Nanobody designs against a Nocardioidaceae phospholipid scramblase-related protein

The starting design was a 122-residue nanobody (VHH), modelled against a phospholipid scramblase-related protein from Nocardioidaceae, possibly just one domain of it. Every structure and binding outcome here was computed, and none was measured. Residues are numbered sequentially along each chain, without an antibody numbering scheme.

Target sequence: MQKIEVASIAGGADLAILSEPVLVINQKGKLVELRAEYAIYDRNGLQVAAVRGKRLSSRMQVVDMEGRPLFDLRRESNLLTSKVVVADEYGGKTGRIVPSMNPNKKDRRFKLEDAGNKLIGAVHSDDRGRHRDFHVQDTGGSVVARITKTRASLAKELFTKGDNYVVEFPGHVTGPLRLLSIAAALVVDTAFHQR

Starting nanobody: QVQLQESGGGSVQAGGSLTLSCAASGYSISSFNNGWFRQAPGKENEGVAAISARDGTTTYADSVKGRFTISRDNAKDTVYLRMNSLKPEDTAIYYCASADPDDSLAFYFPYWGQGTQVTVSS

Predicted complex (target, then binder):
């Protein structure tokens, strides 16, 4: 039985989704009773969150194991922009994920903006359109996260089937950029899944 | 191969009109979402207008609503942007772009033209 520690509840500094150095996002491990599309695990295979909402819907909600909101992603319904607004557990805007629609910036796929729409990072493809490897940079050029689509073999005793997105945080990124990096992994899966 | 070629750009005084064309080859334009984007000097690309493959619904940026009209001629595989009441702020390189709506990349346009310059002087 999944038990949510007090430290993992919204408002606590010890939420696993905000502090773990590795998160694994897996569609095949979803919890049926939470109506989840994805499950999010730590590196030891402990489920720390679930993602409700279909991949093509206007909203995906990330919840704890009690079903309480952690943050959510909402697509704007404008064909031109396709921006994803990320809101915290209180409904407050944390930031945005904005598609990069410039043929001259070949590997930059998304911009990451804070609540005031100021650029704070970007998502780059590392595999020239194979859509399996990405990294997140801050505005200083430091890599704050790596996002890798992989088969279940990375943690075979914990994840036996399906595709995973592994999100690694080589430094200890915090704040809006941490949340936007996790959200970006979901956006990347949604954008490129049917290729 | 999908190819897009813009034409119709140029210089015009404020209040004037231009019509941009985007000739498509390698696919039927009725099967794809088609859009116009622009990039002004020193600024990021922004969406200007789009037309949906599914039902022909048009979408416009707030800054151009009422002044610009996107349309297409499926027989000629050509997308148009009619621009009326042009302002100096409309000065930019305009790009035609397209995306397959059946692809999970619907919020990402993989196919782009080379761009055409529109310059609006005061």

The nanobody engaged the target through CDR3, CDR2 and one face of its framework. In CDR3, S104 hydrogen-bonded to the backbone of target residues 191 to 193, and L105 lay against the target's helical A191 and F192. Binder F107 sat among target R75, S82, F110, V187 and A191, while binder Y108 hydrogen-bonded to target R109. In CDR2, A50 met the target's L79 and L80, and T59 also touched L80. Framework residues F37, N45 and W112 gathered around target M101, and binder E44 formed a salt bridge with target K111.

Each design was made from the best one so far, called the reference, and compared with it. The starting design was the first reference.

1. L105I, in CDR3, scored about level with the reference and was not kept. The leucine had touched target A191 and F192 and shared a backbone hydrogen bond with A191. Isoleucine retained only F192, but the pose shifted and binder T59 reached target N78, which may have offset the loss.

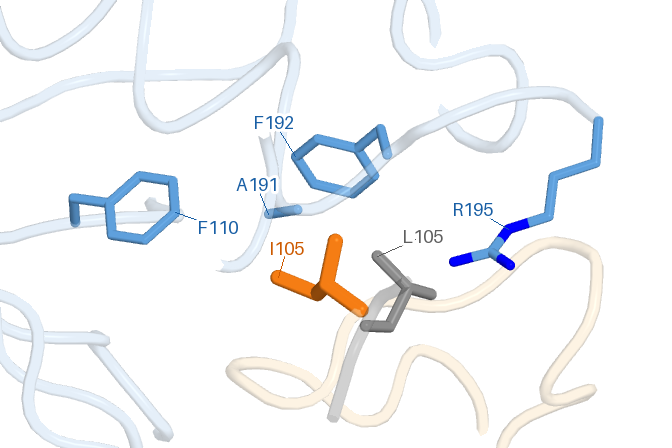
L105I near target F110, A191 and F192, with the old side chain in gray, the new one in orange and target residues in blue. Only one of the repeated predictions is pictured each time, with dashes for its possible hydrogen bonds; the text follows the consensus of the predictions, so the two can differ.

2. N33Y in CDR1, with D102H and Y108W in CDR3, left predicted affinity about the same, and the reference stood. Y33 lay against target L79, which the asparagine had only grazed, while position 102 had no steady contact in either form. W108 exchanged the tyrosine's hydrogen bond to target R109 and contact with F192 for nonpolar contacts with P99, F110 and A191. In the shifted pose, binder F107 gained target V84 but left S82 and A191, so gains and losses may have cancelled.

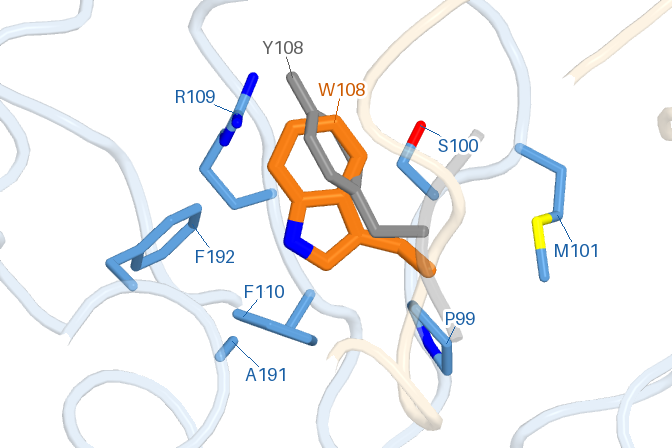
Y108W with target P99, R109, F110, A191 and F192.

3. S104Q, Y108L and F109Y, all in CDR3, together scored above the reference and became the new one. Q104 gave up the serine's hydrogen bonds and only brushed target A191 and H193. L108 lost the bond to target R109 and rested on P99. Where phenylalanine had hardly met the target, Y109 formed a hydrogen bond to the backbone of target L79. That bond was a plausible source of the gain, though this design alone could not divide the credit.

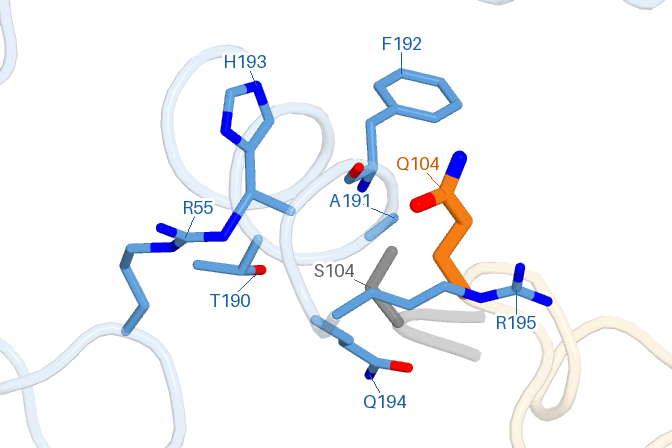
S104Q with target R55, A191, F192, H193 and Q194.

4. Y109F was expected to reduce affinity and was dropped. Removing the hydroxyl removed the hydrogen bond to the target's L79 backbone, leaving the ring in faint contact with L79 and S82. The pose shifted, and binder A50 came away from target L80. This single reversal supported a role for the tyrosine hydroxyl, probably as an anchor on that target loop.

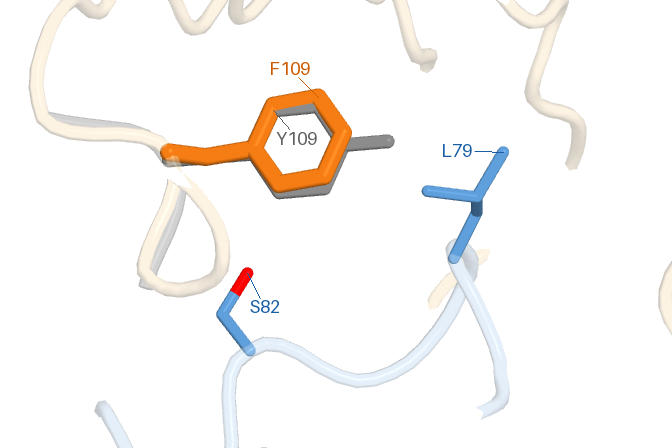
Y109F with target L79 and S82, the old binder laid onto the new pose.

5. I51Y and S52Y in CDR2, with P110E in CDR3, scored far below the reference. Binder I51 and S52 had been at the fringe of target L79, and P110 at the fringe of target K105. The variant could not be placed with confidence, so there were no new contacts to explain the result. Two added aromatic rings may have crowded CDR2, but no change could be blamed individually.

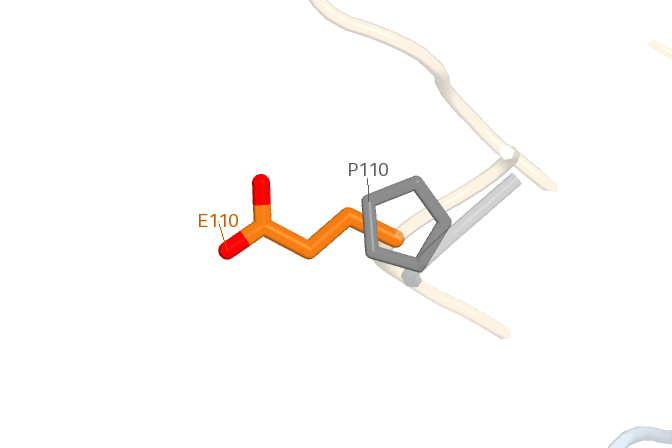
P110E, the variant laid onto the earlier design's pose, with no target residue close enough to draw.

6. Q104N, Y109F and P110F together were expected to reduce affinity. In a shifted pose, N104 skimmed a different patch, including target E37, R55 and M60, and the new phenylalanine at 110 met target A191. The hydrogen bond from position 109 to target L79 disappeared again, as did the contact between binder A50 and target L80. Y109F had been unfavorable alone, so the effects of the other two changes remained unclear.

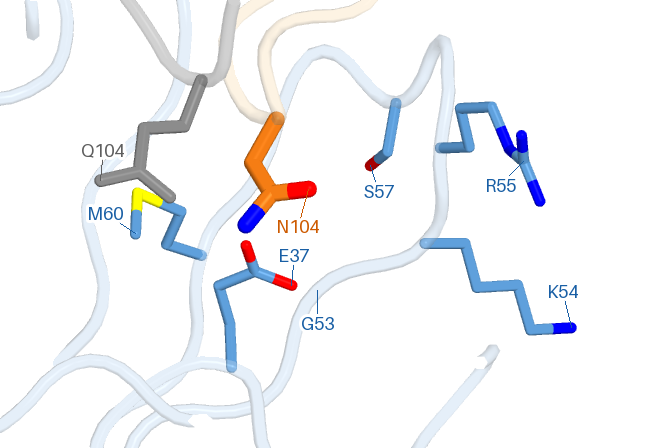
Q104N with target E37, K54, R55, S57 and M60, the old binder laid onto the new pose.

7. A50Y in CDR2, with D103L and Q104H in CDR3, scored below the reference. The nanobody adopted a different pose, in which L103 touched target T190 and H104 hydrogen-bonded to target E37 and the K54 backbone. The alanine at 50 had fitted against target L79 and L80, but tyrosine only grazed L80. The new CDR3 contacts apparently did not make up for leaving the earlier arrangement, although the three changes were not separated.

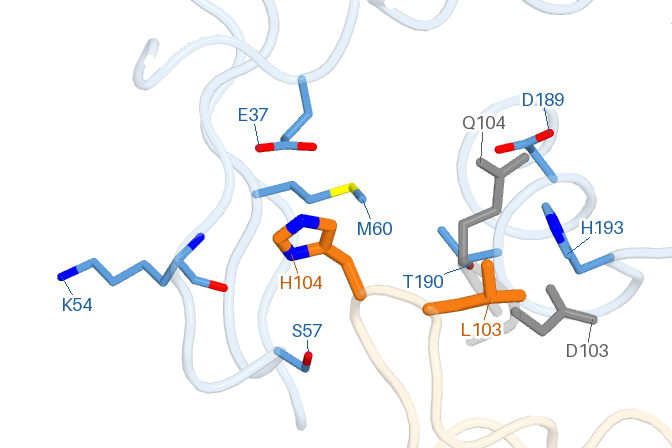
Q104H and D103L with target E37, K54, M60 and T190, the old binder laid onto the new pose.

8. With Y109R, the design scored below the reference. The arginine lost the tyrosine's bond to target L79, instead lying along target R108 and hydrogen-bonding to the A191 backbone. The shifted pose added hydrogen bonds from binder N33 and T59 to target S77 and N78. These did not rescue the design, suggesting that the particular link to L79 mattered more than extra polar contacts.

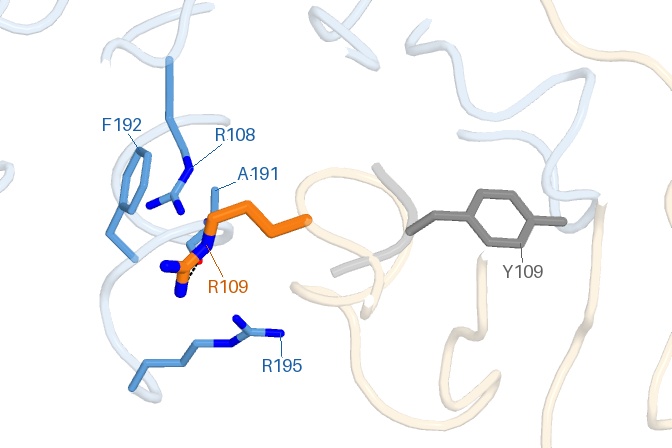
Y109R with target R108, A191 and F192, the old binder laid onto the new pose.

9. F107I, in CDR3, was expected to reduce affinity. The phenylalanine had occupied a largely nonpolar site formed by target S82, P99, F110 and A191, whereas isoleucine ended up beside R75, L79 and T81. As the pose shifted, binder N45 lost its hydrogen bond to target M101 and binder A50 lost target L80. A broad, flat ring probably filled the site in a way that a shorter branched chain could not.

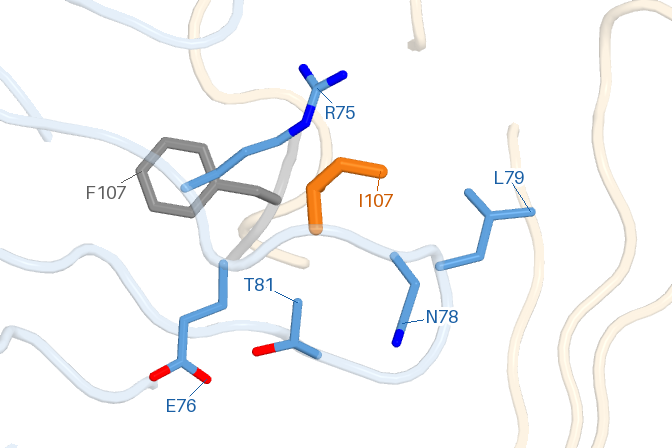
F107I with target R75, N78, L79 and T81, the old binder laid onto the new pose.

10. Q104I scored below the reference. Isoleucine settled against target T190 in a shifted pose, replacing the glutamine's light contact with A191 and H193. The contacts did not explain the decline, although branching next to the backbone may have constrained CDR3.

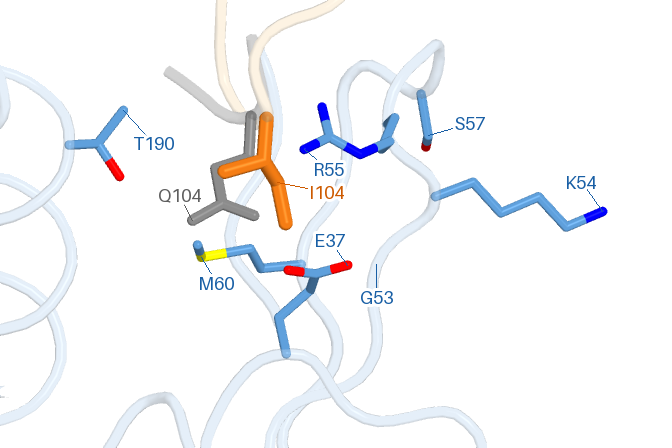
Q104I with target R55, S57, M60 and T190, the old binder laid onto the new pose.

11. L108I was expected to reduce affinity. The side chain moved from target P99 to V84, and the shift reached the framework: binder N45 lost its bond to the target's M101 backbone, and E44 switched its salt bridge from target K111 to R96. Binder A50 also left target L80, which F37 picked up. Leucine and isoleucine are the same size and similarly hydrophobic, so shape was the likely cause.

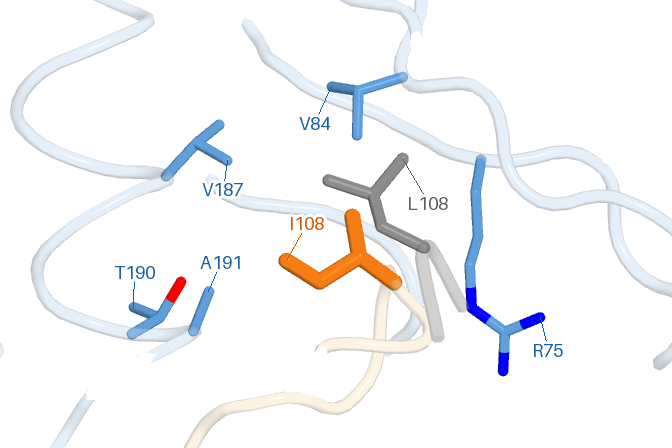
L108I with target R75, V84, V187 and A191, the old binder laid onto the new pose.

12. Q104M scored on a par with the reference and was not carried forward. Methionine made only a glancing contact with target S57, while a shift brought binder F107 to target V84 and binder Y109 to target M101. The glutamine's amide therefore seemed dispensable, and a long, flexible side chain appeared sufficient.

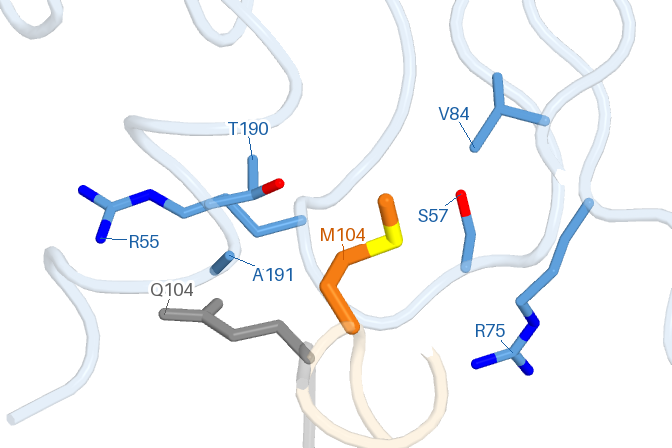
Q104M with target R55, S57, R75 and A191, the old binder laid onto the new pose.

13. P110D made no clear difference to predicted affinity, so the proline stayed. Proline had scarcely reached target K105, whereas aspartate formed a salt bridge with target R109, and binder L108 gained target F192. The charge pairing may have repaid little more than the cost of shedding water and losing the proline's rigidity.

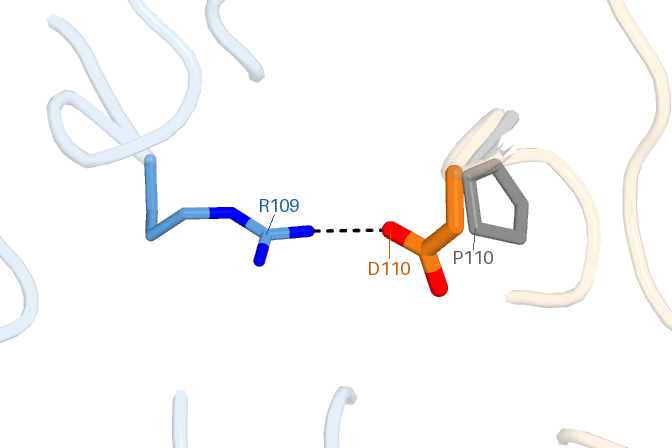
P110D with target R109.

14. A50N scored below the reference. Alanine had placed its methyl group against target L79 and L80, and with asparagine no reliable pose emerged. A larger, polar side chain probably suited those two leucines poorly, but there were no modelled contacts to confirm it.

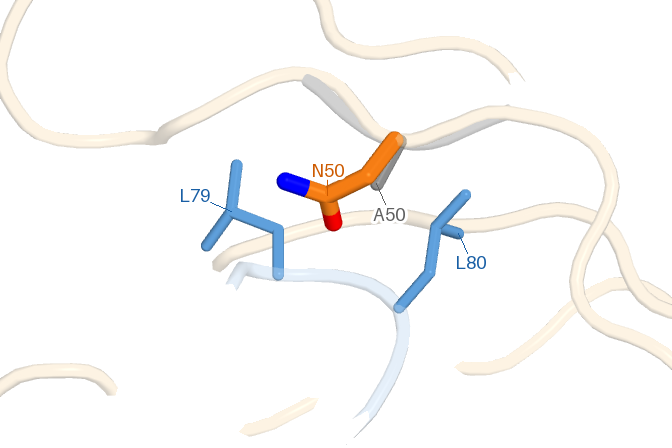
A50N with target L79 and L80, the variant laid onto the earlier design's pose.

15. L105G was expected to enhance affinity and became the reference. Glycine gave up the leucine's contact with target F192 and only brushed Q194, while binder F37 gained target L80. Isoleucine had made little difference here in design 1, on the starting background. The benefit may have come from glycine's small size and backbone freedom, which could let CDR3 settle more comfortably.

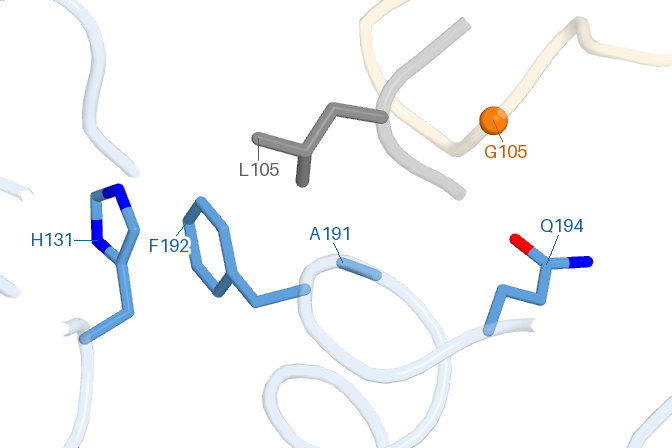
L105G with target H131, A191, F192 and Q194.

16. A106I, in CDR3, scored above the reference and replaced it. The residue kept its backbone hydrogen bond to target S82 and its contact with A191, while its side chain exchanged target F110 for P99. Binder W112 lost touch with target N102. The larger hydrophobic group probably filled the space between target P99 and A191 more fully than a methyl had.

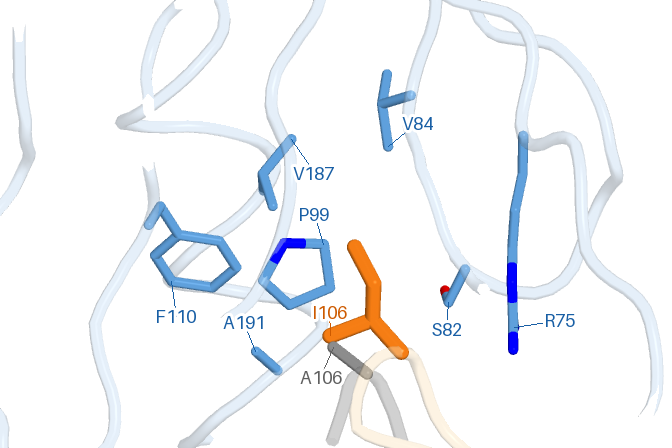
A106I with target S82, V84, P99, F110 and A191.

17. Y109T scored far below the reference. The tyrosine had lain against target L79, hydrogen-bonded to that residue's backbone, and bonded through its own backbone to target R108. Threonine lost all of this and touched F192 instead. The shift also separated binder N33 from target L79, A50 from L80, and I106 from its hydrogen bond with S82. Threonine has a hydroxyl too, but was presumably too short to deliver it to L79.

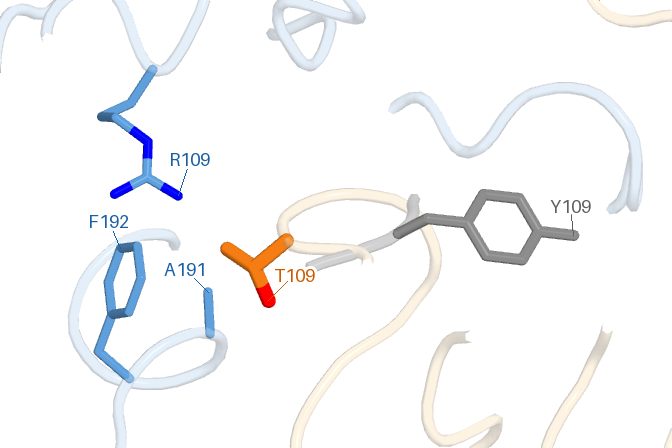
Y109T with target R109, A191 and F192, the old binder laid onto the new pose.

18. F32Y and N34T in CDR1, with D103E in CDR3, scored about even with the reference and were not kept. None of these positions touched the target steadily before or after, which fitted the flat result. Binder W112 regained target N102 without evident benefit.

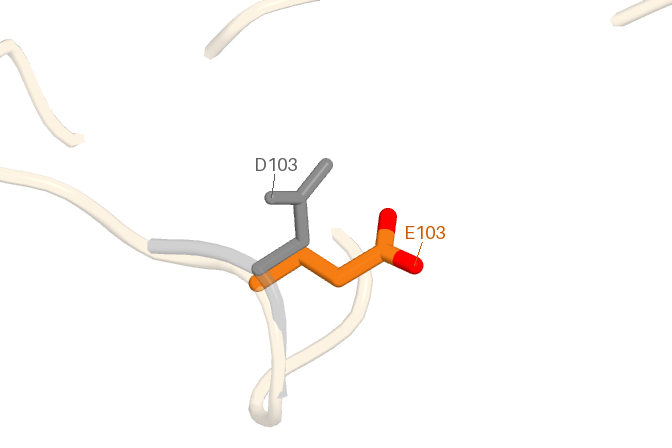
D103E, with no target residue close enough to draw.

The best design overall was design 16, which carried S104Q, L105G, A106I, Y108L and F109Y, all in CDR3. It scored far above the starting design, and its interface was predicted with confidence.

Final nanobody: QVQLQESGGGSVQAGGSLTLSCAASGYSISSFNNGWFRQAPGKENEGVAAISARDGTTTYADSVKGRFTISRDNAKDTVYLRMNSLKPEDTAIYYCASADPDDQGIFLYPYWGQGTQVTVSS

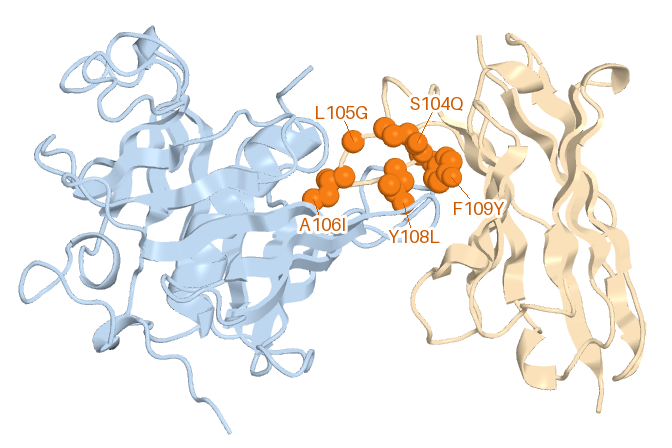
The whole final complex, with the target in pale blue, the binder in pale orange and side chains that differ from the start as orange spheres.

For this target, the predictions favored a hydrophobic CDR3 core held by hydrogen bonds involving backbone atoms. Binder position 109 was best as tyrosine, with the reach and the hydroxyl to bond to the backbone of target L79. Position 107 favored an aromatic ring, which in the final model lay among target P99, R108, F110, A191 and F192. Position 106 preferred isoleucine to alanine, against target P99 and A191, and position 108 preferred leucine to isoleucine, against target L80, T81, S82 and M101.

Just ahead of that core, the models favored glycine at 105 and accepted a flexible glutamine or methionine at 104. In the final design, the backbones of both positions bonded to target R75. Outside CDR3, a small, nonpolar A50 suited the target's L79 and L80, supported by binder N33 and T59. Framework F37, N45 and W112 held target M101, Y95 met target P103, and E44 paired with target R109, though none of these framework residues was varied.

The predictions argued against phenylalanine, arginine or threonine at binder position 109, isoleucine at 104, 107 or 108, and asparagine at 50. Added bulk in CDR2 also looked risky, though it was tried only alongside other changes. New salt bridges or hydrogen bonds did not reliably help, and designs that loosened the hold on the target's L79 and L80 loop repeatedly scored lower.